# A helical binder for the DUF7344 domain-containing protein from Haladaptatus

A phenylalanine gives this site its character: it offers a broad aromatic face on a helical surface, with a histidine and small greasy residues nearby and charged side chains towards the edge. The target is the DUF7344 domain-containing protein from unclassified Haladaptatus, and the binder is a 93-residue minibinder.

Target sequence: MERSSLTEIFRLLGDDRRRRILHAIRARSGPIQIGALVAELVESEGVESRDRIELSLYHNHLPRLSDSGIIEYTFGEDHIVIHELPEPLVSHLLLAEEVDGVRQRR

Starting binder: MSKEQYELIFKMLKKVIKALKALAKGEGTKDEVLDAIGEAYRELQKAGISPEDLDAILDFLELFVDKTDGISKEDKEEIKKALEEYKEELKNQ

The two are predicted to dock like this:
Amino acid sequence: MERSSLTEIFRLLGDDRRRRILHAIRARSGPIQIGALVAELVESEGVESRDRIELSLYHNHLPRLSDSGIIEYTFGEDHIVIHELPEPLVSHLLLAEEVDGVRQRR
Amino acid sequence: MSKEQYELIFKMLKKVIKALKALAKGEGTKDEVLDAIGEAYRELQKAGISPEDLDAILDFLELFVDKTDGISKEDKEEIKKALEEYKEELKNQ
């Protein structure tokens, strides 16, 4: 498990779509099919263009998450491999959820 | 980053969120939010949180302000201005 700096953790959490991706990752215990992740993001973001979501995933979010050690993302593969999320990342992701407009109690 | 530092950060951010939600519900004041932010800034500096990390924390606090529904535009702008002033202080250190 890669140790992320505090700055990196909060920068990862600063993007609405990236927080949705992290929630999808946290909800799973195995690899995530990229097509399934795209479909989930399309559904949660309403009428946002699927092509725009997919492009941002490939060019922004997956590379950043991979560089931070959160996932393994290999260009050309149809899935991502999930690493254990650092506890500080998870706890602050859940804090942000309290104000993201979607409150989910467990 | 030590476990104690992460726990202090979480505690301070949670206090700010609580004050924001109270303000949004009409059960608190803008000054209580500003006080919570100021406390977070001072306590995290005292705990040795670097200027770079504190800058990132202040950006994260701004996210809470932007995302909290029920707070007037005027109050949101004033709170965000205070956050920017703290960030400018960090640049001058």
């Amino acid at each position: 498990m890669e140790r992320s700096s505090l700055t990196e953790i909060f920068r990862l959490l600063g993007d609405d779509r990236r927080r949705r991706i992290l929630h999808a990752i946290r909800a799973r215990s195995g690899p995530i099919q990229i097509g399934a992740l795209v479909a989930e993001l399309v559904e949660s973001e309403g009428v946002e263009s699927r092509d725009r979501i997919e492009l941002s995933l490939y060019h922004n979010h997956l590379p950043r998450l991979s560089d931070s050690g959160i996932i393994e993302y290999t260009f050309g593969e149809d899935h991502i491999v999930i690493h254990e999320l650092p506890e500080p990342l998870v706890s602050h992701l859940l804090l942000a959820e309290e104000v993201d407009g979607v409150r989910q109690r467990r | 980053m030590s476990k104690e530092q992460y726990e202090l950060i979480f505690k301070m951010l949670k206090k700010v969120i609580k004050a924001l939600k109270a303000l949004a519900k009409g059960e608190g004041t803008k000054d209580e939010v500003l006080d919570a932010i100021g406390e977070a800034y001072r306590e995290l500096q005292k705990a040795g949180i670097s200027p770079e990390d504190l800058d990132a924390i202040l950006d994260f606090l701004e996210l809470f302000v932007d995302k909290t529904d029920g707070i007037s535009k005027e109050d949101k702008e004033e709170i965000k201005k205070a956050l920017e002033e703290y960030k400018e202080e960090l640049k001058n250190q």

That phenylalanine is the target's Phe10. In the starting model, the binder's first helix meets it through Ile9 and Leu13, and its third helix through Ile57 and Phe60. The third helix also holds the target's Thr7 through Asp53. Nothing here has been tested at the bench: structures and outcomes alike are computed.

## 1. E52N/F60V

Both mutations are on the binder's third helix. Glu52 only grazes the target's Thr7, while Phe60 is buried against the target's Phe10, Leu13, His92 and Ala96. The E52N/F60V variant is likely to bind the target far less avidly than the running best, which stays the starting design. The model gives no reliable placement for either new side chain. Valine is smaller than phenylalanine and has no ring, so it probably fills this pocket poorly, though E52N could contribute.

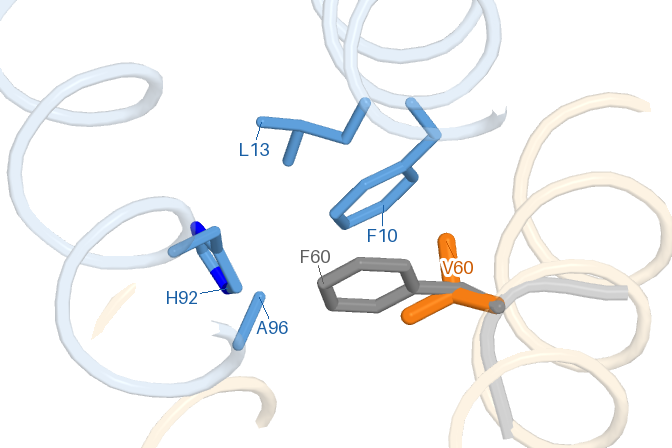
Close-up of F60V with the target's Phe10, Leu13, His92 and Ala96; the old side chain is gray, the new one orange and the target's residues blue. Dashes in these pictures mark polar contacts in a single prediction; some don't hold up in repeat predictions, and the text doesn't count them.

## 2. E52I/F60Y

The same two positions change again, from the same starting contacts. Tyrosine keeps the ring at 60 but adds a hydroxyl, and isoleucine makes position 52 greasy. It is binding to the target that is assessed for the E52I/F60Y variant; the variant is predicted to bind far less strongly than the running best, which is kept. Again the new side chains cannot be placed with confidence. A polar hydroxyl may be unwelcome in so greasy a pocket, but the pair does not isolate it.

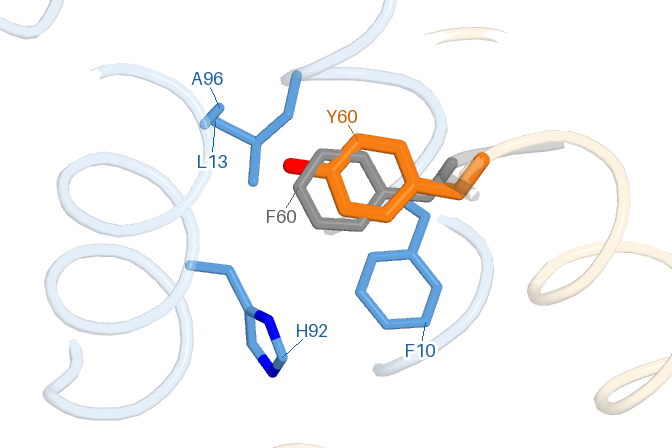
Close-up of F60Y with the target's Phe10, Leu13, His92 and Ala96.

## 3. L13T/K21L

Both residues sit on the binder's first helix. Leu13 packs against the target's Phe10, and Lys21 forms a salt bridge with the target's Glu98. The short version for L13T/K21L: likely better binding, and this design becomes the running best. Thr13 now hydrogen-bonds to the target's His92 and packs on it. Leu21 lies close to Glu98 and Val99, while the binder's Lys18 takes over the salt bridge to Glu98. Threonine's polarity plausibly suits the histidine, but the gain belongs to the pair.

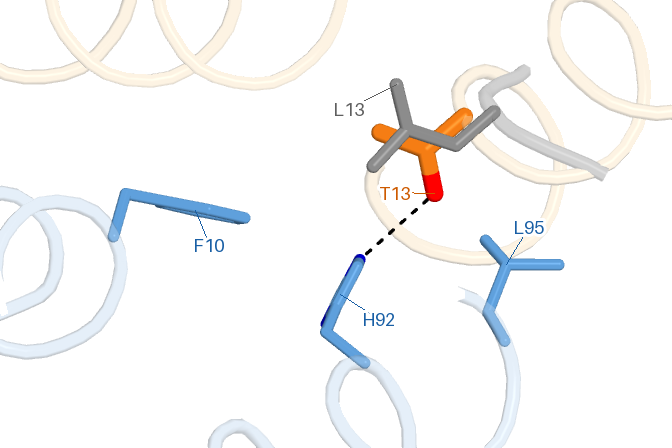
Close-up of L13T with the target's Phe10, His92 and Leu95.

## 4. F64M/K67A

These mutations fall near the end of the third helix. Phe64 packs on the target's Arg19, Ala96 and Val99; Lys67 pairs with the target's Asp16, with Arg19's like charge nearby. The F64M/K67A variant is likely to bind the target about as well as the running best, and is not carried forward. Met64 keeps Ala96 and Val99, while Ala67 loses the salt bridge and only skims Val99 and Arg103. Methionine is also greasy, which may be why the swap is tolerated.

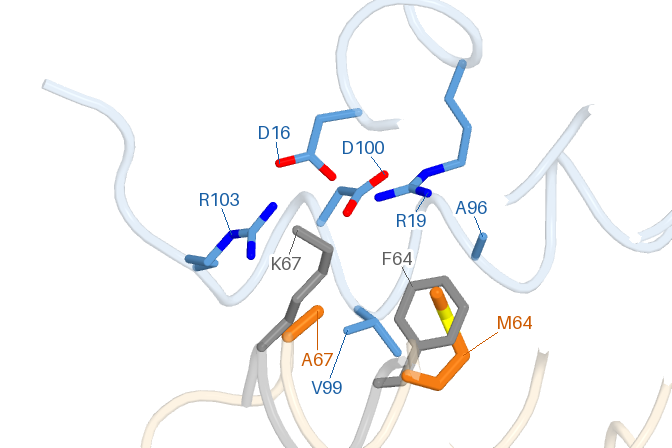
Close-up of F64M and K67A with the target's Asp16, Arg19, Ala96, Val99, Asp100 and Arg103.

## 5. E52Q/A56N

Both positions face the target's Thr7: Glu52 through a hydrogen bond from its backbone, Ala56 by packing. It is binding to the target that is assessed for the E52Q/A56N variant; the variant is expected to bind far less strongly than the running best, which stands. Gln52 loses the backbone bond. Asn56 still packs on Thr7 and adds a hydrogen bond, but the binder's Phe60 loses Ala96. Asparagine is larger and more polar than alanine, and may disturb a close fit, though either mutation could be to blame.

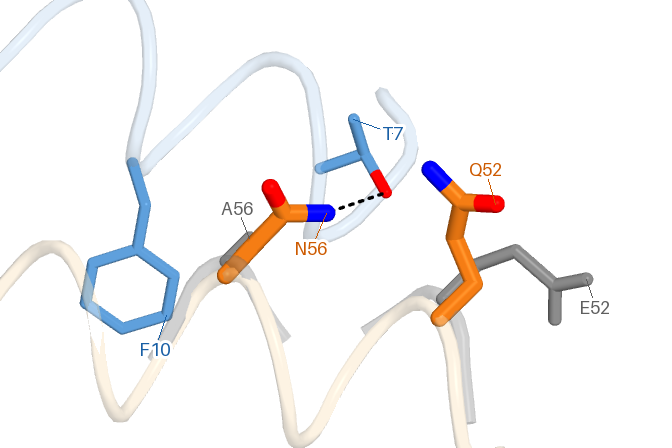
Close-up of A56N and E52Q with the target's Thr7 and Phe10.

## 6. L21F/I57V

Leu21, on the first helix, lies beside the target's Glu98 and Val99; Ile57, on the third, packs on the target's Phe10. The short version for L21F/I57V: likely much worse binding, so the running best is unchanged. Phe21 packs firmly on Glu98 and Val99, and Val57 stays on Phe10, yet the binder's Lys18 loses its salt bridge to Glu98. The bulk of phenylalanine may cause that loss, but the contacts do not fully account for so large a drop.

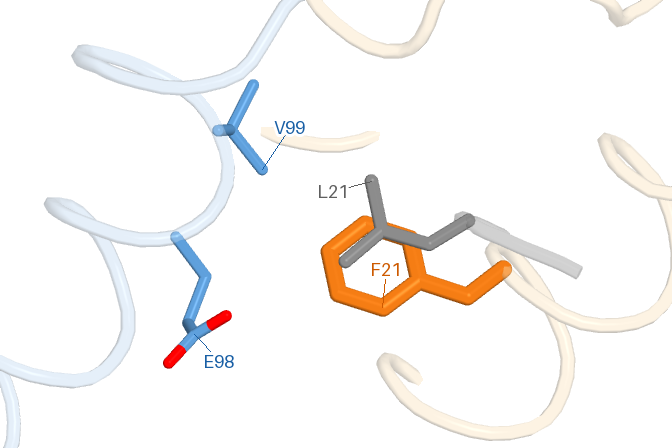
Close-up of L21F with the target's Glu98 and Val99.

## 7. F10N/K14R

Both residues are on the first helix. The binder's Phe10 packs on the target's Ser91, His92 and Leu95, and Lys14 on Leu95. The F10N/K14R variant is likely to bind the target about as well as the running best, and is set aside. Asn10 makes only marginal contact with Ser91 and His92. Arg14 keeps Leu95 and adds a salt bridge to Glu98, a charge match that may offset the lost packing.

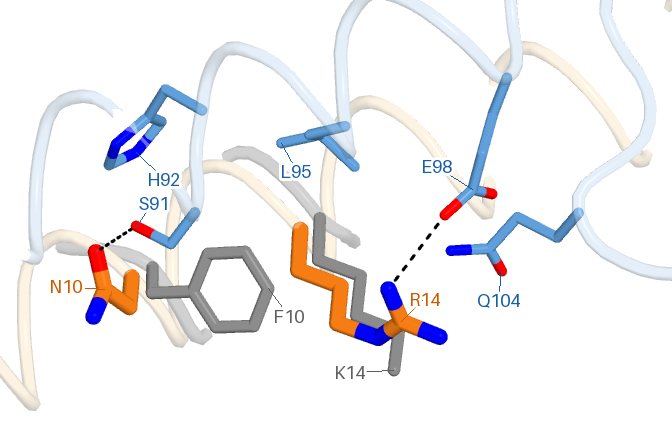
Close-up of F10N and K14R with the target's Ser91, His92, Leu95 and Glu98.

## 8. Y6F/F10W

Tyr6, early in the first helix, packs on the target's Glu87 and Pro88 and hydrogen-bonds to Ser91. The binder's Phe10 packs on Ser91, His92 and Leu95. It is binding to the target that is assessed for the Y6F/F10W variant; the variant is predicted to bind far less strongly than the running best, which remains. Phe6 loses the hydrogen bond but still packs, and Trp10 keeps all its predecessor's neighbors. The contacts hardly explain the size of the drop; tryptophan's extra bulk is one possibility.

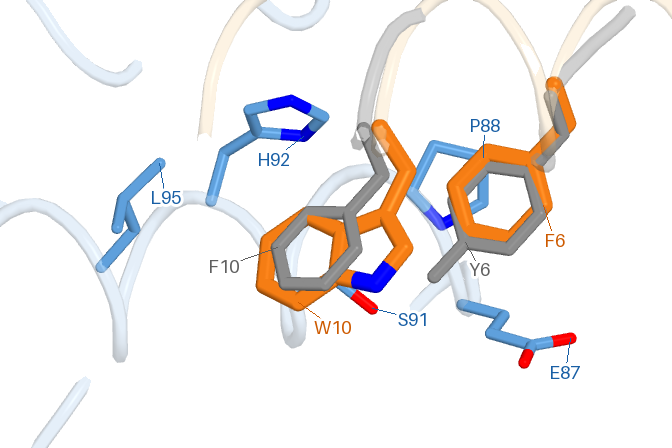
Close-up of Y6F and F10W with the target's Glu87, Pro88, Ser91, His92 and Leu95.

## 9. I9V/F64M

Ile9, on the first helix, packs on the target's Leu6 and Phe10. Phe64 packs on Arg19, Ala96 and Val99, and this time Lys67 is left alone. The short version for I9V/F64M: likely better binding, and this design becomes the running best. Val9 keeps Leu6, and Met64 keeps Ala96 and Val99. Elsewhere the binder's Ala56 reaches the target's Phe10, and Lys67 packs on Arg19. Slimmer side chains may let the helices settle closer, but neither mutation is isolated.

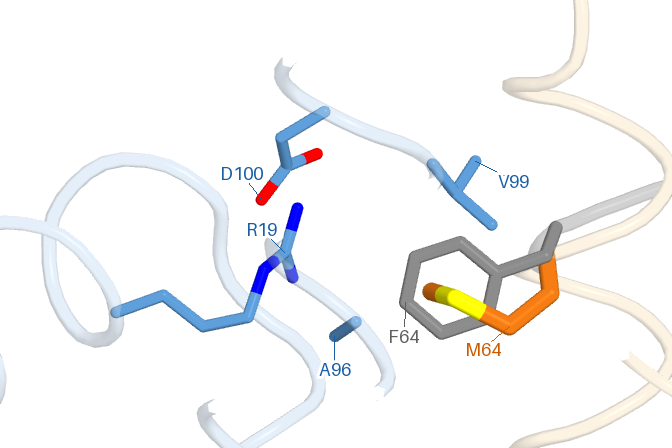
Close-up of F64M with the target's Arg19, Ala96, Val99 and Asp100.

## 10. K14E/K67D

Two positive charges become negative. Lys14 packs on the target's Leu95; Lys67 forms salt bridges with Asp16 and Asp100 and packs on Arg19, with Arg103 also near. The K14E/K67D variant is likely to bind the target less avidly than the running best, which is retained. Glu14 still packs on Leu95. Asp67 pairs with Arg19 but now sits near the like charges of Asp16 and Asp100, a probable source of repulsion.

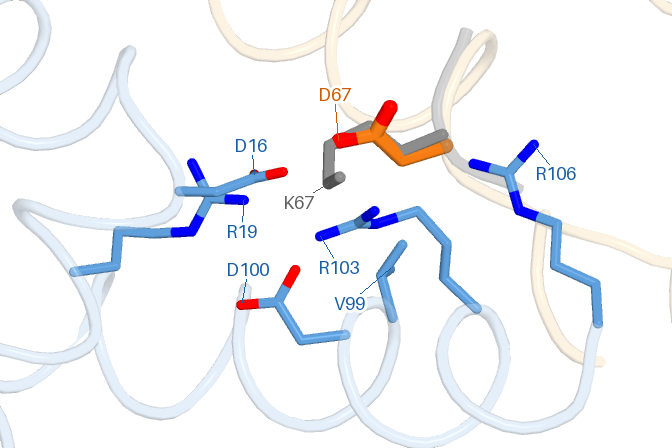
Close-up of K67D with the target's Asp16, Arg19, Val99, Asp100, Arg103 and Arg106.

## 11. M1S/Y6E

Met1, in the loop before the first helix, packs on the target's Leu6. Tyr6 now hydrogen-bonds to the target's Ser5 and packs on Leu6 and Pro88. It is binding to the target that is assessed for the M1S/Y6E variant; the variant is predicted to bind more strongly than the running best, and replaces it. Ser1 still touches Leu6, while Glu6 keeps only Pro88. The binder's Asp53 gains a backbone hydrogen bond to Thr7, but Ala56 loses Phe10. These contacts do not clearly explain the gain.

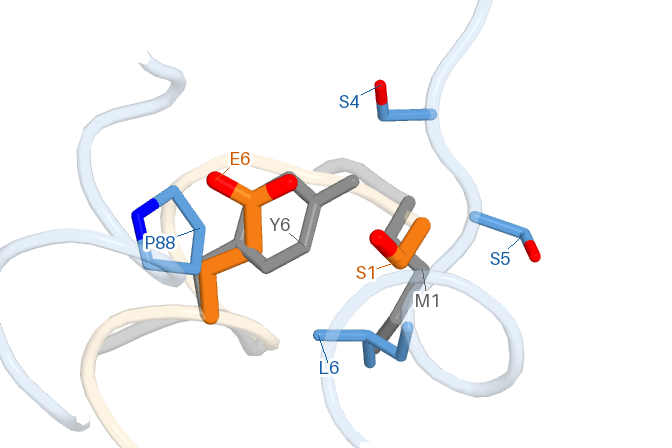
Close-up of Y6E and M1S with the target's Ser4, Ser5, Leu6 and Pro88.

## 12. E52I/K67R

Glu52 bonds to the target's Thr7 through its backbone, and Lys67 pairs with Asp16 and Asp100 beside Arg19 and Arg103. The short version for E52I/K67R: likely no change, and the running best stays. Ile52 keeps the backbone bond and packs on Thr7. Arg67 keeps the salt bridge to Asp16 but not the one to Asp100. Preserving the positive charge probably helps here.

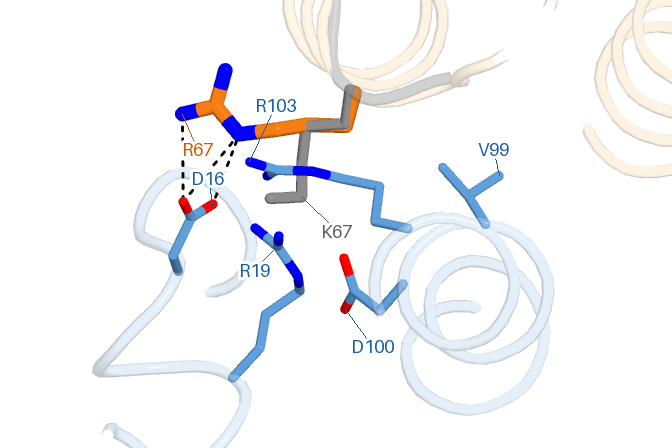
Close-up of K67R with the target's Asp16, Arg19, Val99, Asp100 and Arg103.

## 13. D53Y/A56M

Asp53 packs on the target's Leu6 and holds Thr7 by hydrogen bonds from both its backbone and its side chain; Ala56 packs on Thr7. The D53Y/A56M variant is likely to bind the target far less avidly than the running best, which is kept. Tyr53 packs on Leu6, Thr7 and Phe10 but makes none of those hydrogen bonds, and Met56 spreads over Thr7 and Arg11. The binder's Glu52 also loses its backbone bond to Thr7. Lost polar contacts probably outweigh the added packing.

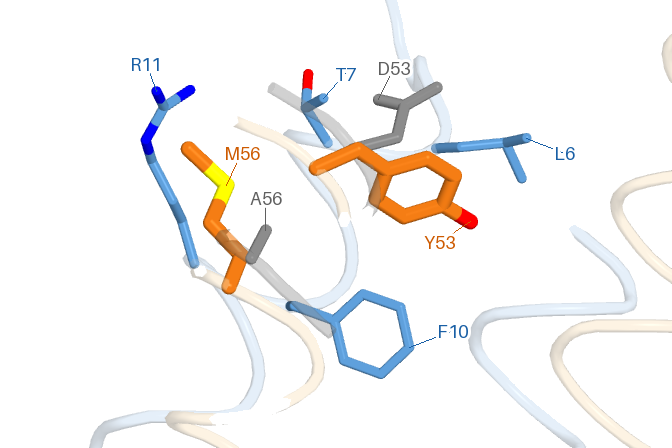
Close-up of D53Y and A56M with the target's Leu6, Thr7, Phe10 and Arg11.

## 14. K14S/D69M

Lys14 packs on the target's Leu95, and Asp69, in the loop after the third helix, packs on Arg103. It is binding to the target that is assessed for the K14S/D69M variant; the variant is expected to bind as strongly as the running best, and is not adopted. Ser14, being shorter, scarcely reaches Leu95, while Met69 still packs on Arg103. Neither original side chain seems essential.

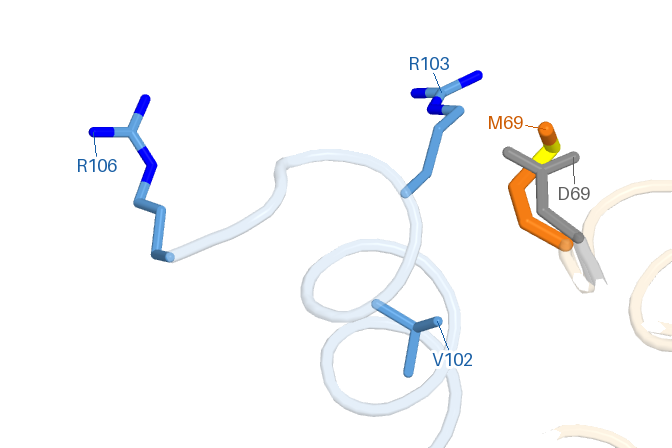
Close-up of D69M with the target's Val102, Arg103 and Arg106.

## 15. M12F/D69K

Met12, on the first helix, has no lasting contact with the target; Asp69 packs on Arg103. The short version for M12F/D69K: likely no change, and the running best stays. Phe12 finds no lasting contact either, and Lys69 lets go of Arg103, perhaps because their charges match. Both positions look peripheral.

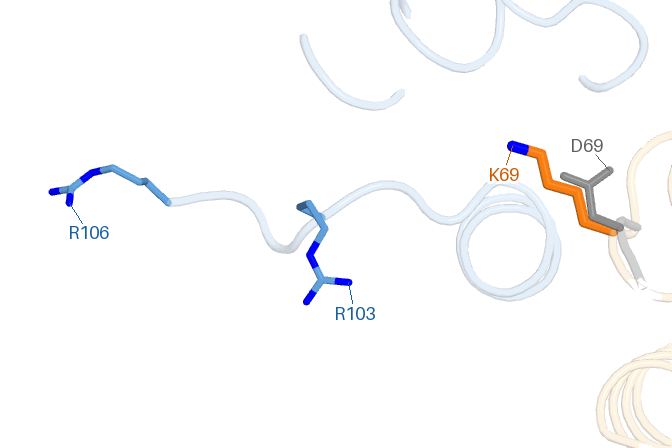
Close-up of D69K with the target's Arg103 and Arg106.

## 16. I57K/T68F

Ile57 packs on the target's Phe10, and Thr68, in the loop after the third helix, lies near Val99. The I57K/T68F variant is likely to bind the target less avidly than the running best. Lys57 still packs on Phe10 and Phe68 gains Val99, but the binder's Leu21 loses Val99 and Phe60 loses His92. A charged lysine is probably a poor partner for Phe10, though T68F is not excluded.

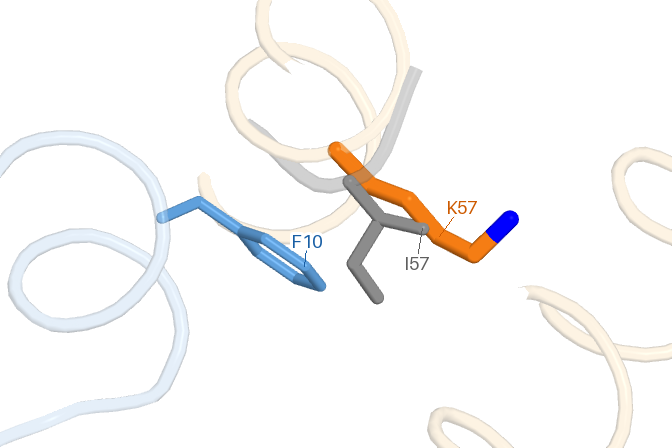
Close-up of I57K with the target's Phe10.

## The best design

The overall best is the M1S/Y6E design, which also carries L13T/K21L and I9V/F64M. It is predicted to bind far better than the starting binder.

Final binder: SSKEQEELVFKMTKKVIKALLALAKGEGTKDEVLDAIGEAYRELQKAGISPEDLDAILDFLELMVDKTDGISKEDKEEIKKALEEYKEELKNQ

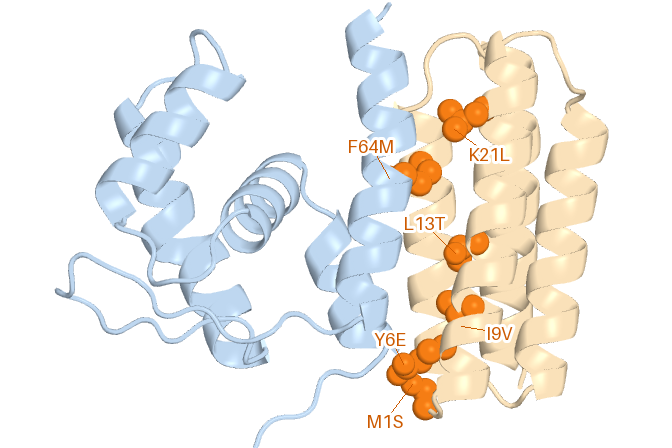
The whole final complex, with the target pale blue, the binder pale orange and the side chains that differ from the start as orange spheres.

## What this target wants from a binder

The predictions favor a greasy core around the target's Phe10. Phenylalanine at binder position 60 is the safest choice, since designs with valine or tyrosine there fall far behind, although position 52 changes with it each time. Isoleucine at 57 also looks worth keeping, and lysine there looks risky.

Around the target's Thr7, they favor aspartate at 53 for its hydrogen bonds and a small alanine at 56; both designs that enlarge 56 do much worse, each alongside another mutation. Threonine at 13 suits His92, and leucine at 21 suits Val99 better than phenylalanine appears to, though these too are tested only in pairs.

Near Asp16 and Asp100, position 67 favors a positive charge: arginine serves, alanine is tolerated in one pairing, and aspartate is best avoided. Methionine works at 64. Positions 12, 14 and 69 have more freedom, though glutamate at 14 appears in a weaker design. At the edge, serine at 1 and glutamate at 6 come with a predicted gain that the contacts leave unexplained.